# Design review: a nanobody against a KTSC domain-containing protein

Target, a KTSC domain-containing protein or one domain of it: MKLINAEENLTAEVTLNGQLLTVRTLLADGGELTGWNYDYAAEGFDPEYAAEAYAYEITRYERAGYAKV

Starting nanobody (VHH): QVQLVESGGALVQPGGSLRLSCAASGFTSSRIVVRWYRQAPGKEREWVAAIVVGIGVTTYEDSVKGRFTISRDDARNTVYLQMNSLKPEDTAVYYCAAYPFIPPPPPNLKPPKLHWGQGTQVTVSS

The two are predicted to dock like this:
Amino acid sequence: MKLINAEENLTAEVTLNGQLLTVRTLLADGGELTGWNYDYAAEGFDPEYAAEAYAYEITRYERAGYAKV
Amino acid sequence: QVQLVESGGALVQPGGSLRLSCAASGFTSSRIVVRWYRQAPGKEREWVAAIVVGIGVTTYEDSVKGRFTISRDDARNTVYLQMNSLKPEDTAVYYCAAYPFIPPPPPNLKPPKLHWGQGTQVTVSS
């Protein structure tokens, strides 16, 4: 999922690949402002937890002024 | 003490509707996830839907999307599963489960222990 904050000129990339959650915030030039990942399967979580965390992150960005693209 | 109590299971005809309730109490955290699971006779228990209480984020299993809606009544600490367009394959014991949710990225997070209700029977039959 890619989200854009046009007012701040920032892009968020939030992806879930299996149970690997990756979250990146990118500057206009493509440079990474922040980024992290977490592998829920490696820590023994169920897939539903990873899906819940993914949905939570998407909503967090939307409430911060990002819009899905 | 954490307690989860399901209610609302009934016999309904195909195409009918039913609303299940899950009353949750005893959590010390204000941020919890409530999930619905179901288990049909002779089958594994399967996940159906979830809500992150407080922020209202919802997730659904694909076979119930567009038919089931999970929601919460803030005033009653109760989570609902509204089930529409019921089919015979929806026949199962429905369980609510809940746990404290820690937003990512978590330092040193271990899988939370699920707290389970006792279940409520839903039967979809002519």
């Amino acid at each position: 999922m890619k989200l854009i904050n046009a007012e701040e000129n920032l892009t968020a990339e939030v992806t879930l690949n299996g149970q690997l959650l990756t979250v990146r915030t990118l500057l206009a030039d493509g440079g990474e402002l922040t980024g992290w990942n977490y592998d829920y399967a490696a820590e023994g979580f169920d897939p539903e937890y990873a899906a819940e965390a993914y949905a939570y992150e998407i909503t967090r960005y939307e409430r911060a002024g990002y819009a899905k693209v | 003490q954490v307690q989860l109590v399901e209610s609302g299971g009934a016999l309904v005809q195909p195409g009918g509707s039913l609303r299940l309730s899950c009353a949750a109490s005893g959590f010390t955290s204000s941020r919890i996830v409530v999930r619905w699971y179901r288990q049909a006779p002779g089958k594994e228990r399967e996940w159906v839907a979830a809500i992150v209480v407080g922020i209202g984020v919802t997730t659904y299993e694909d076979s119930v999307k567009g038919r089931f809606t999970i929601s919460r009544d803030d005033a009653r600490n109760t989570v609902y599963l509204q089930m529409n367009s019921l089919k015979p394959e929806d026949t199962a014991v429905y369980y609510c489960a809940a746990y404290p949710f820690i937003p990512p990225p978590p330092p040193n997070l271990k899988p939370p222990k699920l707290h389970w209700g006792q279940g409520t029977q839903v039967t979809v039959s002519s």

The target site is mostly helical. It combines an acidic cluster (D46, E48, E52), aromatic side chains (W36, Y38, Y40, F45, Y49, Y56) and a stretch running from A55 and T59 to the basic R60 and R63. The starting nanobody faces the acids with CDR1, the region from A55 to R63 with CDR2, and the aromatic surface with a proline-rich CDR3.

Residues are numbered sequentially along each chain, not by an antibody scheme. Every structure and binding outcome here is computed, and none is measured. Each step changes the parent, meaning the best nanobody so far, and is judged against it.

## Step 1: positions 103 and 111

With P to L at position 103 and P to L at position 111, the nanobody is predicted to bind far worse. In the parent's CDR3, P103 rests on target Y56, and P111 on target G44 and F45. Leucine is also hydrophobic but lacks the ring that restrains the backbone, so the loop may lose its shape. The variant cannot be placed reliably, and the parent stays.

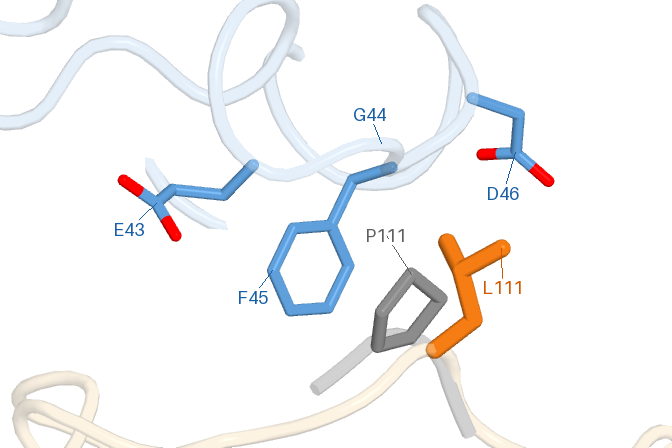
P to L at position 111 beside target E43, G44, F45 and D46, with the old side chain gray, the new one orange and target residues blue. Each close-up shows one of several predicted models, with close polar atoms joined by dashes; the description keeps to bonds found in a majority of the models.

## Step 2: positions 50 and 111

Pairing A to V at position 50 with P to L at position 111 greatly reduces predicted binding. Binder A50 lies against target E52, where a branched side chain may not fit, and the proline on target G44 and F45 is again removed. No dependable complex emerges to show which matters more. Neither change is kept.

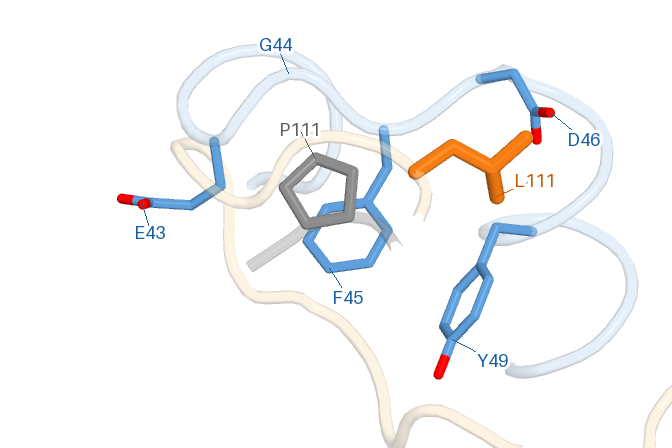
P to L at position 111, overlaid on the parent's pose, near target E43, G44, F45, D46 and Y49.

## Step 3: positions 102 and 105

The changes are I to M at position 102 and P to E at position 105, and predicted binding is reduced. Binder I102 hydrogen-bonds to target Y49 through its backbone, which methionine could also do. Binder P105 lies on target W36, a ring that may suit a charged glutamate poorly. The variant's placement is too uncertain to confirm this, and it is dropped.

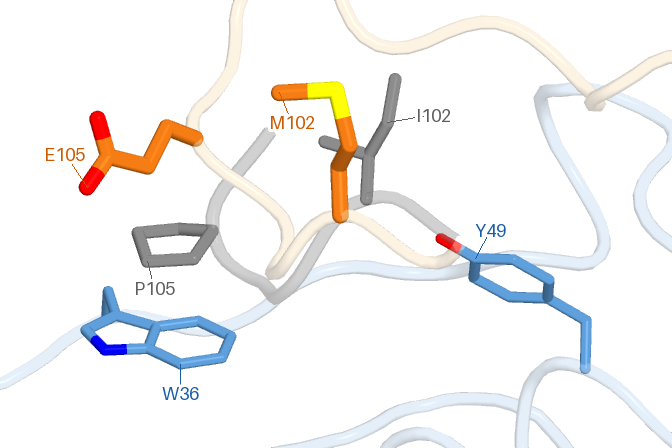
I to M at position 102 and P to E at position 105, with target W36 and Y49.

## Step 4: positions 99 and 111

A variant carrying Y to W at position 99 and P to V at position 111 is predicted to bind much worse. Binder Y99 contacts target Y49 and hydrogen-bonds to target E52, and the variant yields no trustworthy geometry for comparison. Every replacement of binder P111 so far accompanies a large loss, which implicates that proline without isolating it. The parent stands.

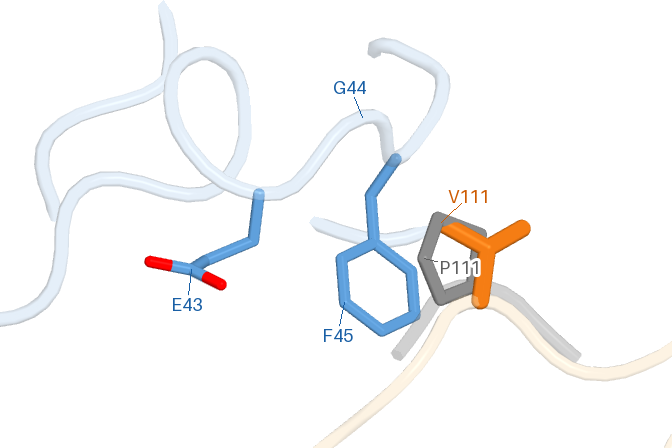
P to V at position 111 next to target E43, G44 and F45.

## Step 5: position 35

On its own, R to P at position 35 sharply reduces predicted binding. Binder R35 forms salt bridges with target D46 and E52 and leans on target E48. Proline offers neither charge nor reach, and it may also distort the nanobody's strand. The variant has no well-defined binding mode, so arginine stays.

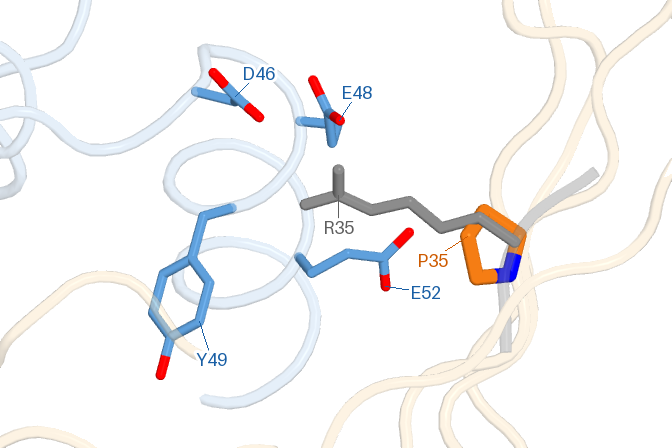
R to P at position 35 facing target D46, E48, Y49 and E52.

## Step 6: positions 57 and 109

After V to Q at position 57 and L to F at position 109, the design is predicted to bind worse. Binder V57 sits on target A55, Y56 and T59, while binder L109 meets target F45 and Y49. Both replacements are larger and may crowd these surfaces, although the modelled complex is too unsure to tell. Both are discarded.

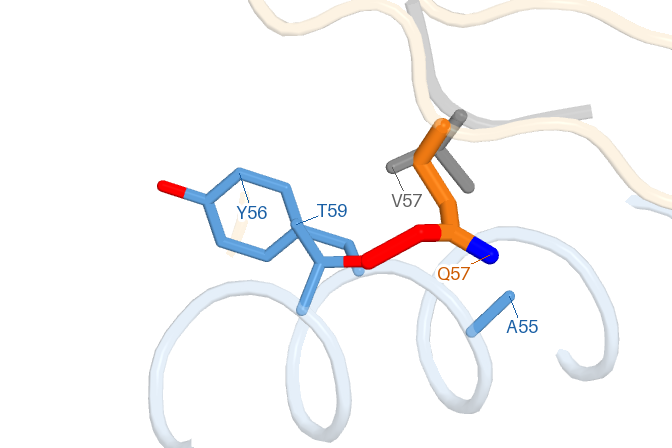
V to Q at position 57 beside target A55, Y56 and T59.

## Step 7: positions 54 and 102

With G to D at position 54 and I to G at position 102, predicted binding is improved. Binder D54 only grazes target Y56, and binder G102 retains the backbone hydrogen bond to target Y49. Elsewhere in CDR2, V52 gains contact with target Y56 and I55 with target T59, suggesting that the loop settles more closely on the helix. Neither change can be credited alone, and both enter the new parent.

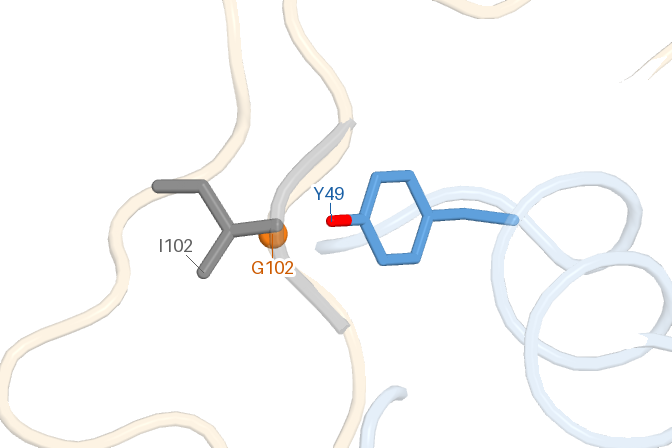
I to G at position 102 next to target Y49.

## Step 8: positions 57 and 102

Combining V to A at position 57 with G to I at position 102 gives a design predicted to bind better. The parent's V57 contacts only target A55, whereas alanine meets both target A55 and T59. Binder T59 also gains target E52, and binder P105 gains target Y38. The restored isoleucine keeps the backbone bond to target Y49. A smaller residue at 57 may allow a closer approach, or losing glycine may steady CDR3. Both changes carry forward.

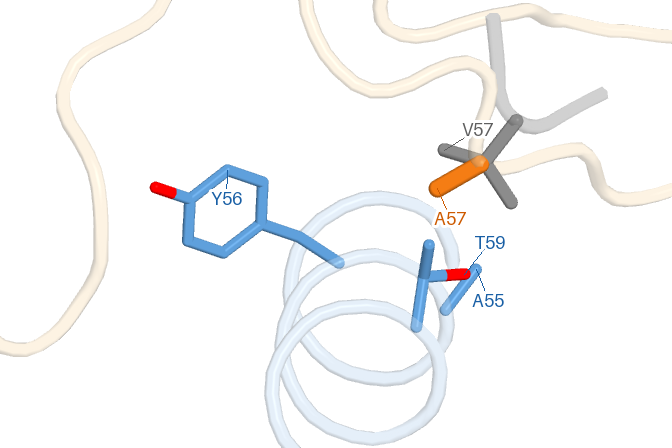
V to A at position 57 against target A55, Y56 and T59.

## Step 9: positions 57 and 104

The changes are A to R at position 57 and P to S at position 104, and the variant is predicted to bind worse. Binder R57 keeps target A55 but loses target T59, and it brings its positive charge near target K68. Binder P104 contacts target L21, W36, A53, Y56 and E57, of which serine retains only W36. Repulsion, lost packing or both could be responsible. The parent is retained.

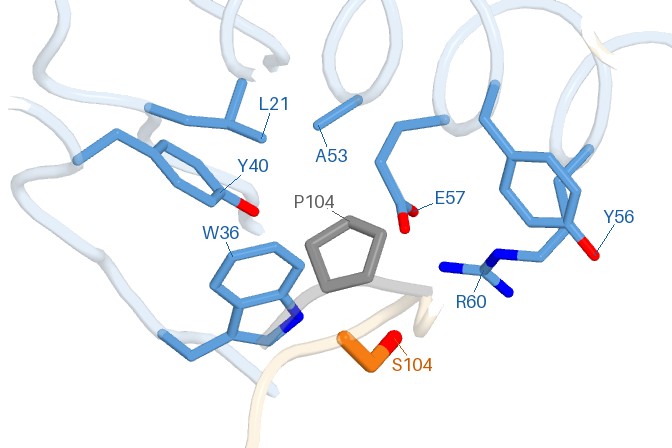
P to S at position 104 among target L21, W36, A53, Y56 and E57.

## Step 10: positions 104 and 106

Together, P to R at position 104 and P to V at position 106 improve predicted binding. Binder R104 contacts only target W36, as serine did. Binder V106 just brushes target Y38, where proline lay against target Y38 and Y40. Packing shrinks at both positions, so the contacts do not explain the gain. This variant becomes the parent.

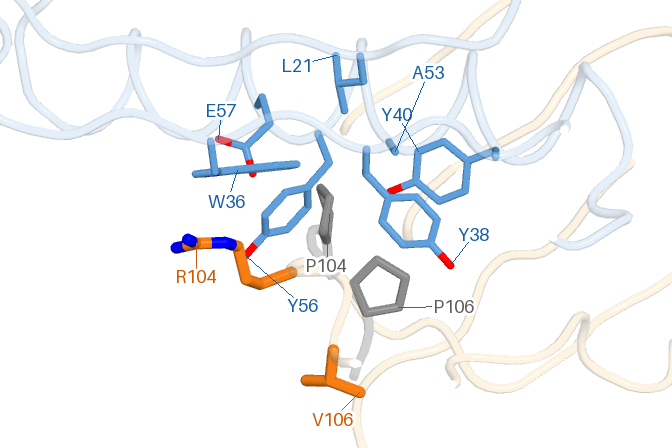
P to R at position 104 and P to V at position 106, with target residues including W36, Y38, Y40 and Y56.

## Step 11: positions 35 and 103

With R to W at position 35 and P to L at position 103, the nanobody is predicted to bind far worse. Tryptophan cannot form arginine's salt bridges to target D46 and E52, and leucine replaces the proline on target Y56. No reliable arrangement is found. Step 5 makes the lost arginine a plausible cause, though the leucine also accompanies a large loss in step 1. Neither is adopted.

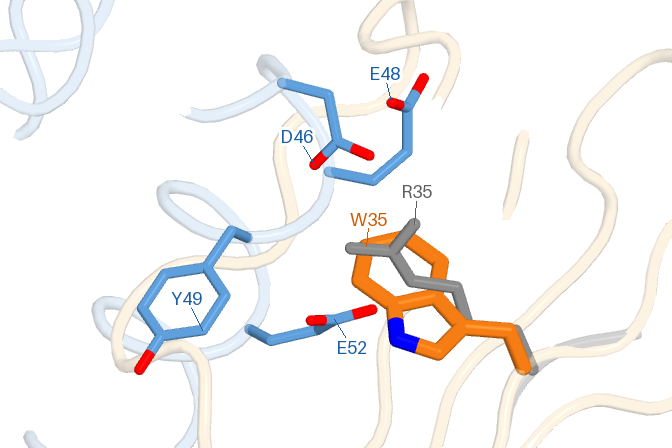
R to W at position 35, overlaid on the parent's pose, near target D46, E48, Y49 and E52.

## Step 12: positions 55 and 99

Making I to Y at position 55 alongside Y to N at position 99 strongly reduces predicted binding. Binder Y55 still covers target Y56, T59, R60 and R63 but loses the backbone hydrogen bond to R63. Binder N99 hardly reaches target Y49 and no longer bonds to target E52. New backbone bonds from binder V106 and N108 to target Y38 and E43, respectively, apparently do not compensate. The parent stays.

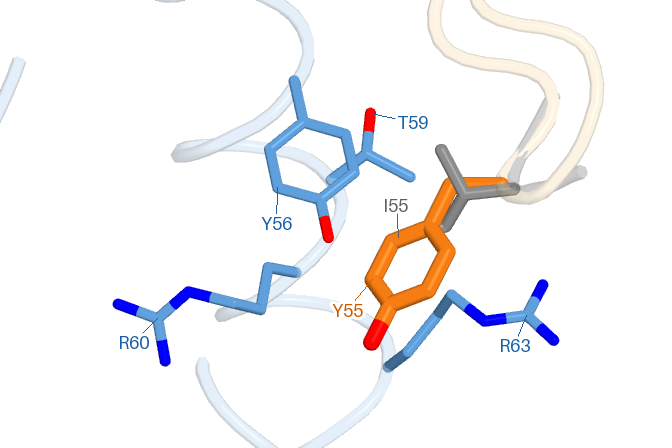
I to Y at position 55 beside target Y56, T59, R60 and R63.

## Step 13: position 99

With Y to T at position 99 alone, the design is predicted to bind better. Like asparagine, threonine gives up the bond to target E52 and most contact with target Y49. Binder P100 and V106 gain backbone hydrogen bonds to target Y49 and Y38, respectively, and framework Y37 meets target E48, although binder P105, L109 and P112 each lose some aromatic packing.

The smaller side chain may let CDR3 reseat. It also suggests that the loss in step 12 stems from tyrosine at 55 or from asparagine specifically, more than from removing the ring at 99. Threonine is carried forward.

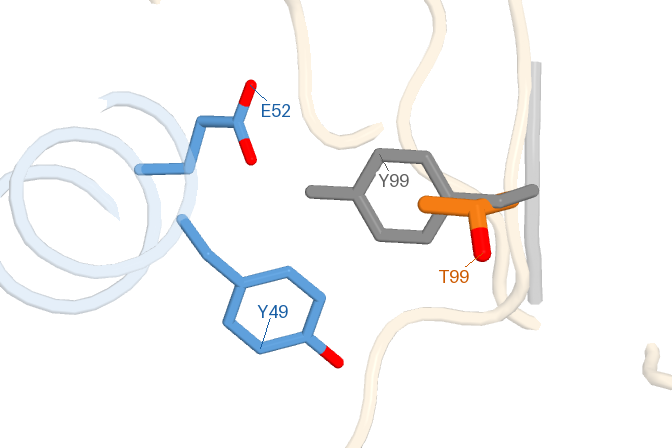
Y to T at position 99 near target Y49 and E52.

## Step 14: positions 35 and 112

After R to K at position 35 and P to A at position 112, predicted binding is greatly reduced. Lysine keeps the charge but bridges target E48 and E52 instead of D46 and E52, and alanine loses contact with target F45. Both backbone bonds gained in step 13 disappear. Arginine's broad guanidinium group may matter beyond its charge, but the missing proline could equally contribute. The variant is set aside.

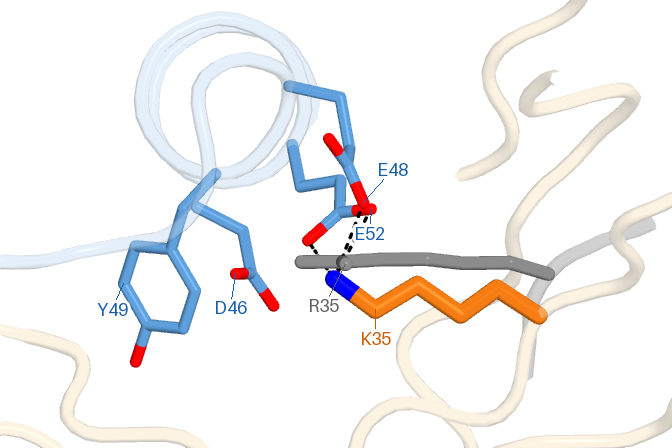
R to K at position 35 facing target D46, E48, Y49 and E52.

## Step 15: positions 55 and 104

A variant with I to V at position 55 and R to P at position 104 is predicted to bind worse. Valine preserves the backbone bond to target R63 but no longer reaches target R60. Proline recovers its broad contact with target L21, W36, A53, Y56 and E57, while binder V52 leaves target Y56 and binder A57 leaves target T59. A shifted CDR2 may offset the added packing. The parent is unchanged.

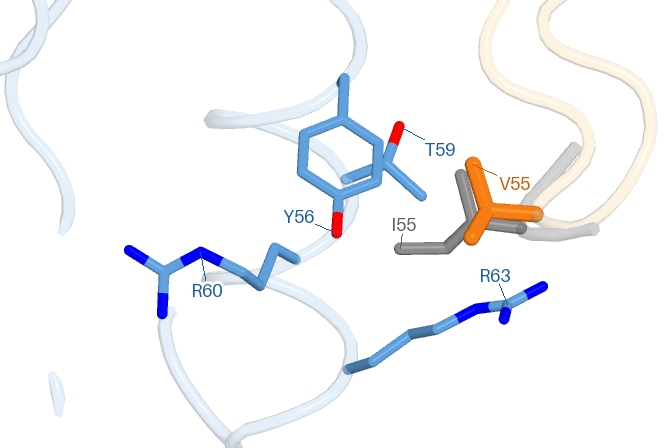
I to V at position 55 against target Y56, T59, R60 and R63.

## Step 16: positions 31 and 104

Pairing R to L at position 31 with R to P at position 104 reduces predicted binding. Binder R31 only skims target Y56, and leucine makes no consistent contact. Proline again packs widely, but binder P105 moves from target Y38 and Y40 to W36, and binder N108 loses its backbone bond to target E43. With steps 10 and 15, this points toward arginine over proline at 104, though never in isolation. The parent is kept.

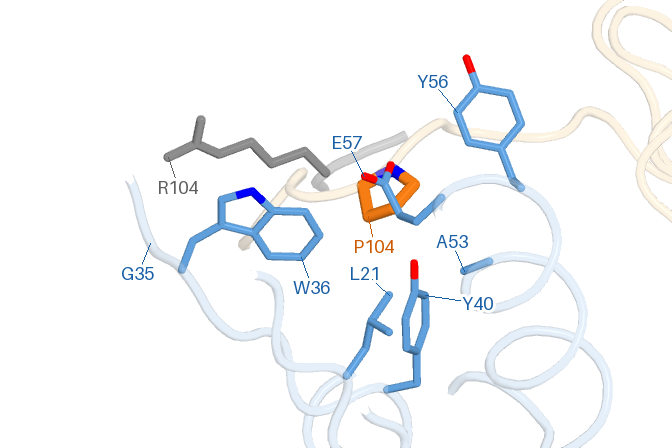
R to P at position 104 among target L21, W36, A53, Y56 and E57.

## Step 17: positions 50 and 104

The changes are A to E at position 50 and R to Y at position 104, and the nanobody is predicted to bind much worse. Glutamate would put a larger, negative side chain against target E52, while tyrosine replaces the arginine on target W36. Crowding and repulsion at 50 are plausible, but there is no dependable structure to check. Neither change is retained.

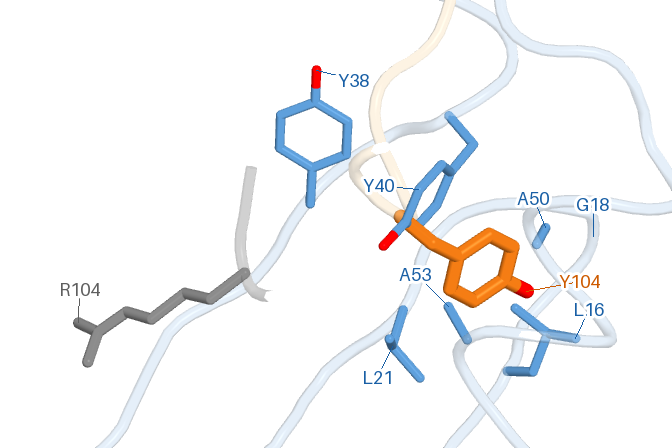
R to Y at position 104, overlaid on the parent's pose, with target residues including L21, Y38, Y40 and A53.

## Step 18: positions 55 and 106

With I to V at position 55 and V to S at position 106, predicted binding is essentially unchanged. Binder V55 loses packing against target R60 and R63 but holds its backbone bond to R63, and binder S106 loses the bond to target Y38. Binder R104 gains a salt bridge to target E57 while nearing the like-charged target R60. These effects may cancel, and the apparent tolerance of valine hints that proline drives the loss in step 15. The parent stays.

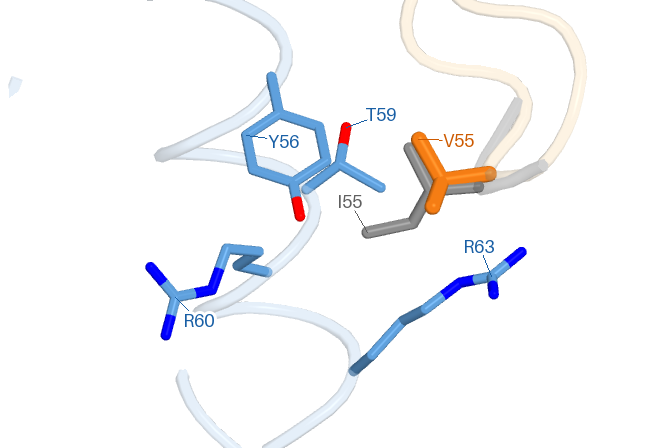
I to V at position 55 beside target Y56, T59, R60 and R63.

## The best design

The design from step 13 ranks highest and is predicted to bind far better than the start, with a confidently modelled interface. It carries G to D at position 54, V to A at position 57, Y to T at position 99, P to R at position 104 and P to V at position 106.

Final sequence: QVQLVESGGALVQPGGSLRLSCAASGFTSSRIVVRWYRQAPGKEREWVAAIVVDIGATTYEDSVKGRFTISRDDARNTVYLQMNSLKPEDTAVYYCAATPFIPRPVPNLKPPKLHWGQGTQVTVSS

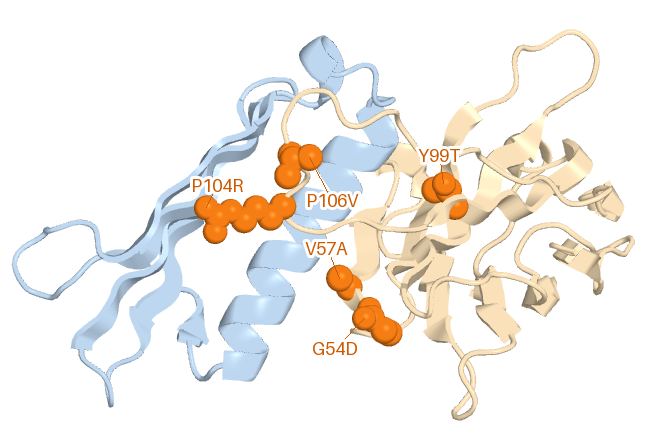
The whole final complex, with the target pale blue, the nanobody pale orange and side chains that differ from the start as orange spheres.

## What this target wants from a binder

At the acidic cluster, the predictions favor binder R35 bridging target D46 and E52, framework Y37 and W47 against target E48, and a small, uncharged residue at binder position 50. Along the helix they favor alanine at binder position 57 and an aliphatic residue at 55, isoleucine or possibly valine, whose backbone bonds to target R63.

In CDR3, they favor threonine over tyrosine at 99, the only improvement traced to a single change. Evidence from paired changes supports arginine at 104, proline at 103 on target Y56, and prolines at 111 and 112 on target F45. The best design also ties this loop's backbone to target Y38, E43 and Y49 through hydrogen bonds.

The predictions argue against replacing binder R35 or those prolines, placing larger or acidic residues at 50, using long side chains at 57, or putting tyrosine at 55. Most of these cautions also rest on paired changes. Broader packing by one residue does not ensure better predicted binding, so judge each change by how the whole interface responds.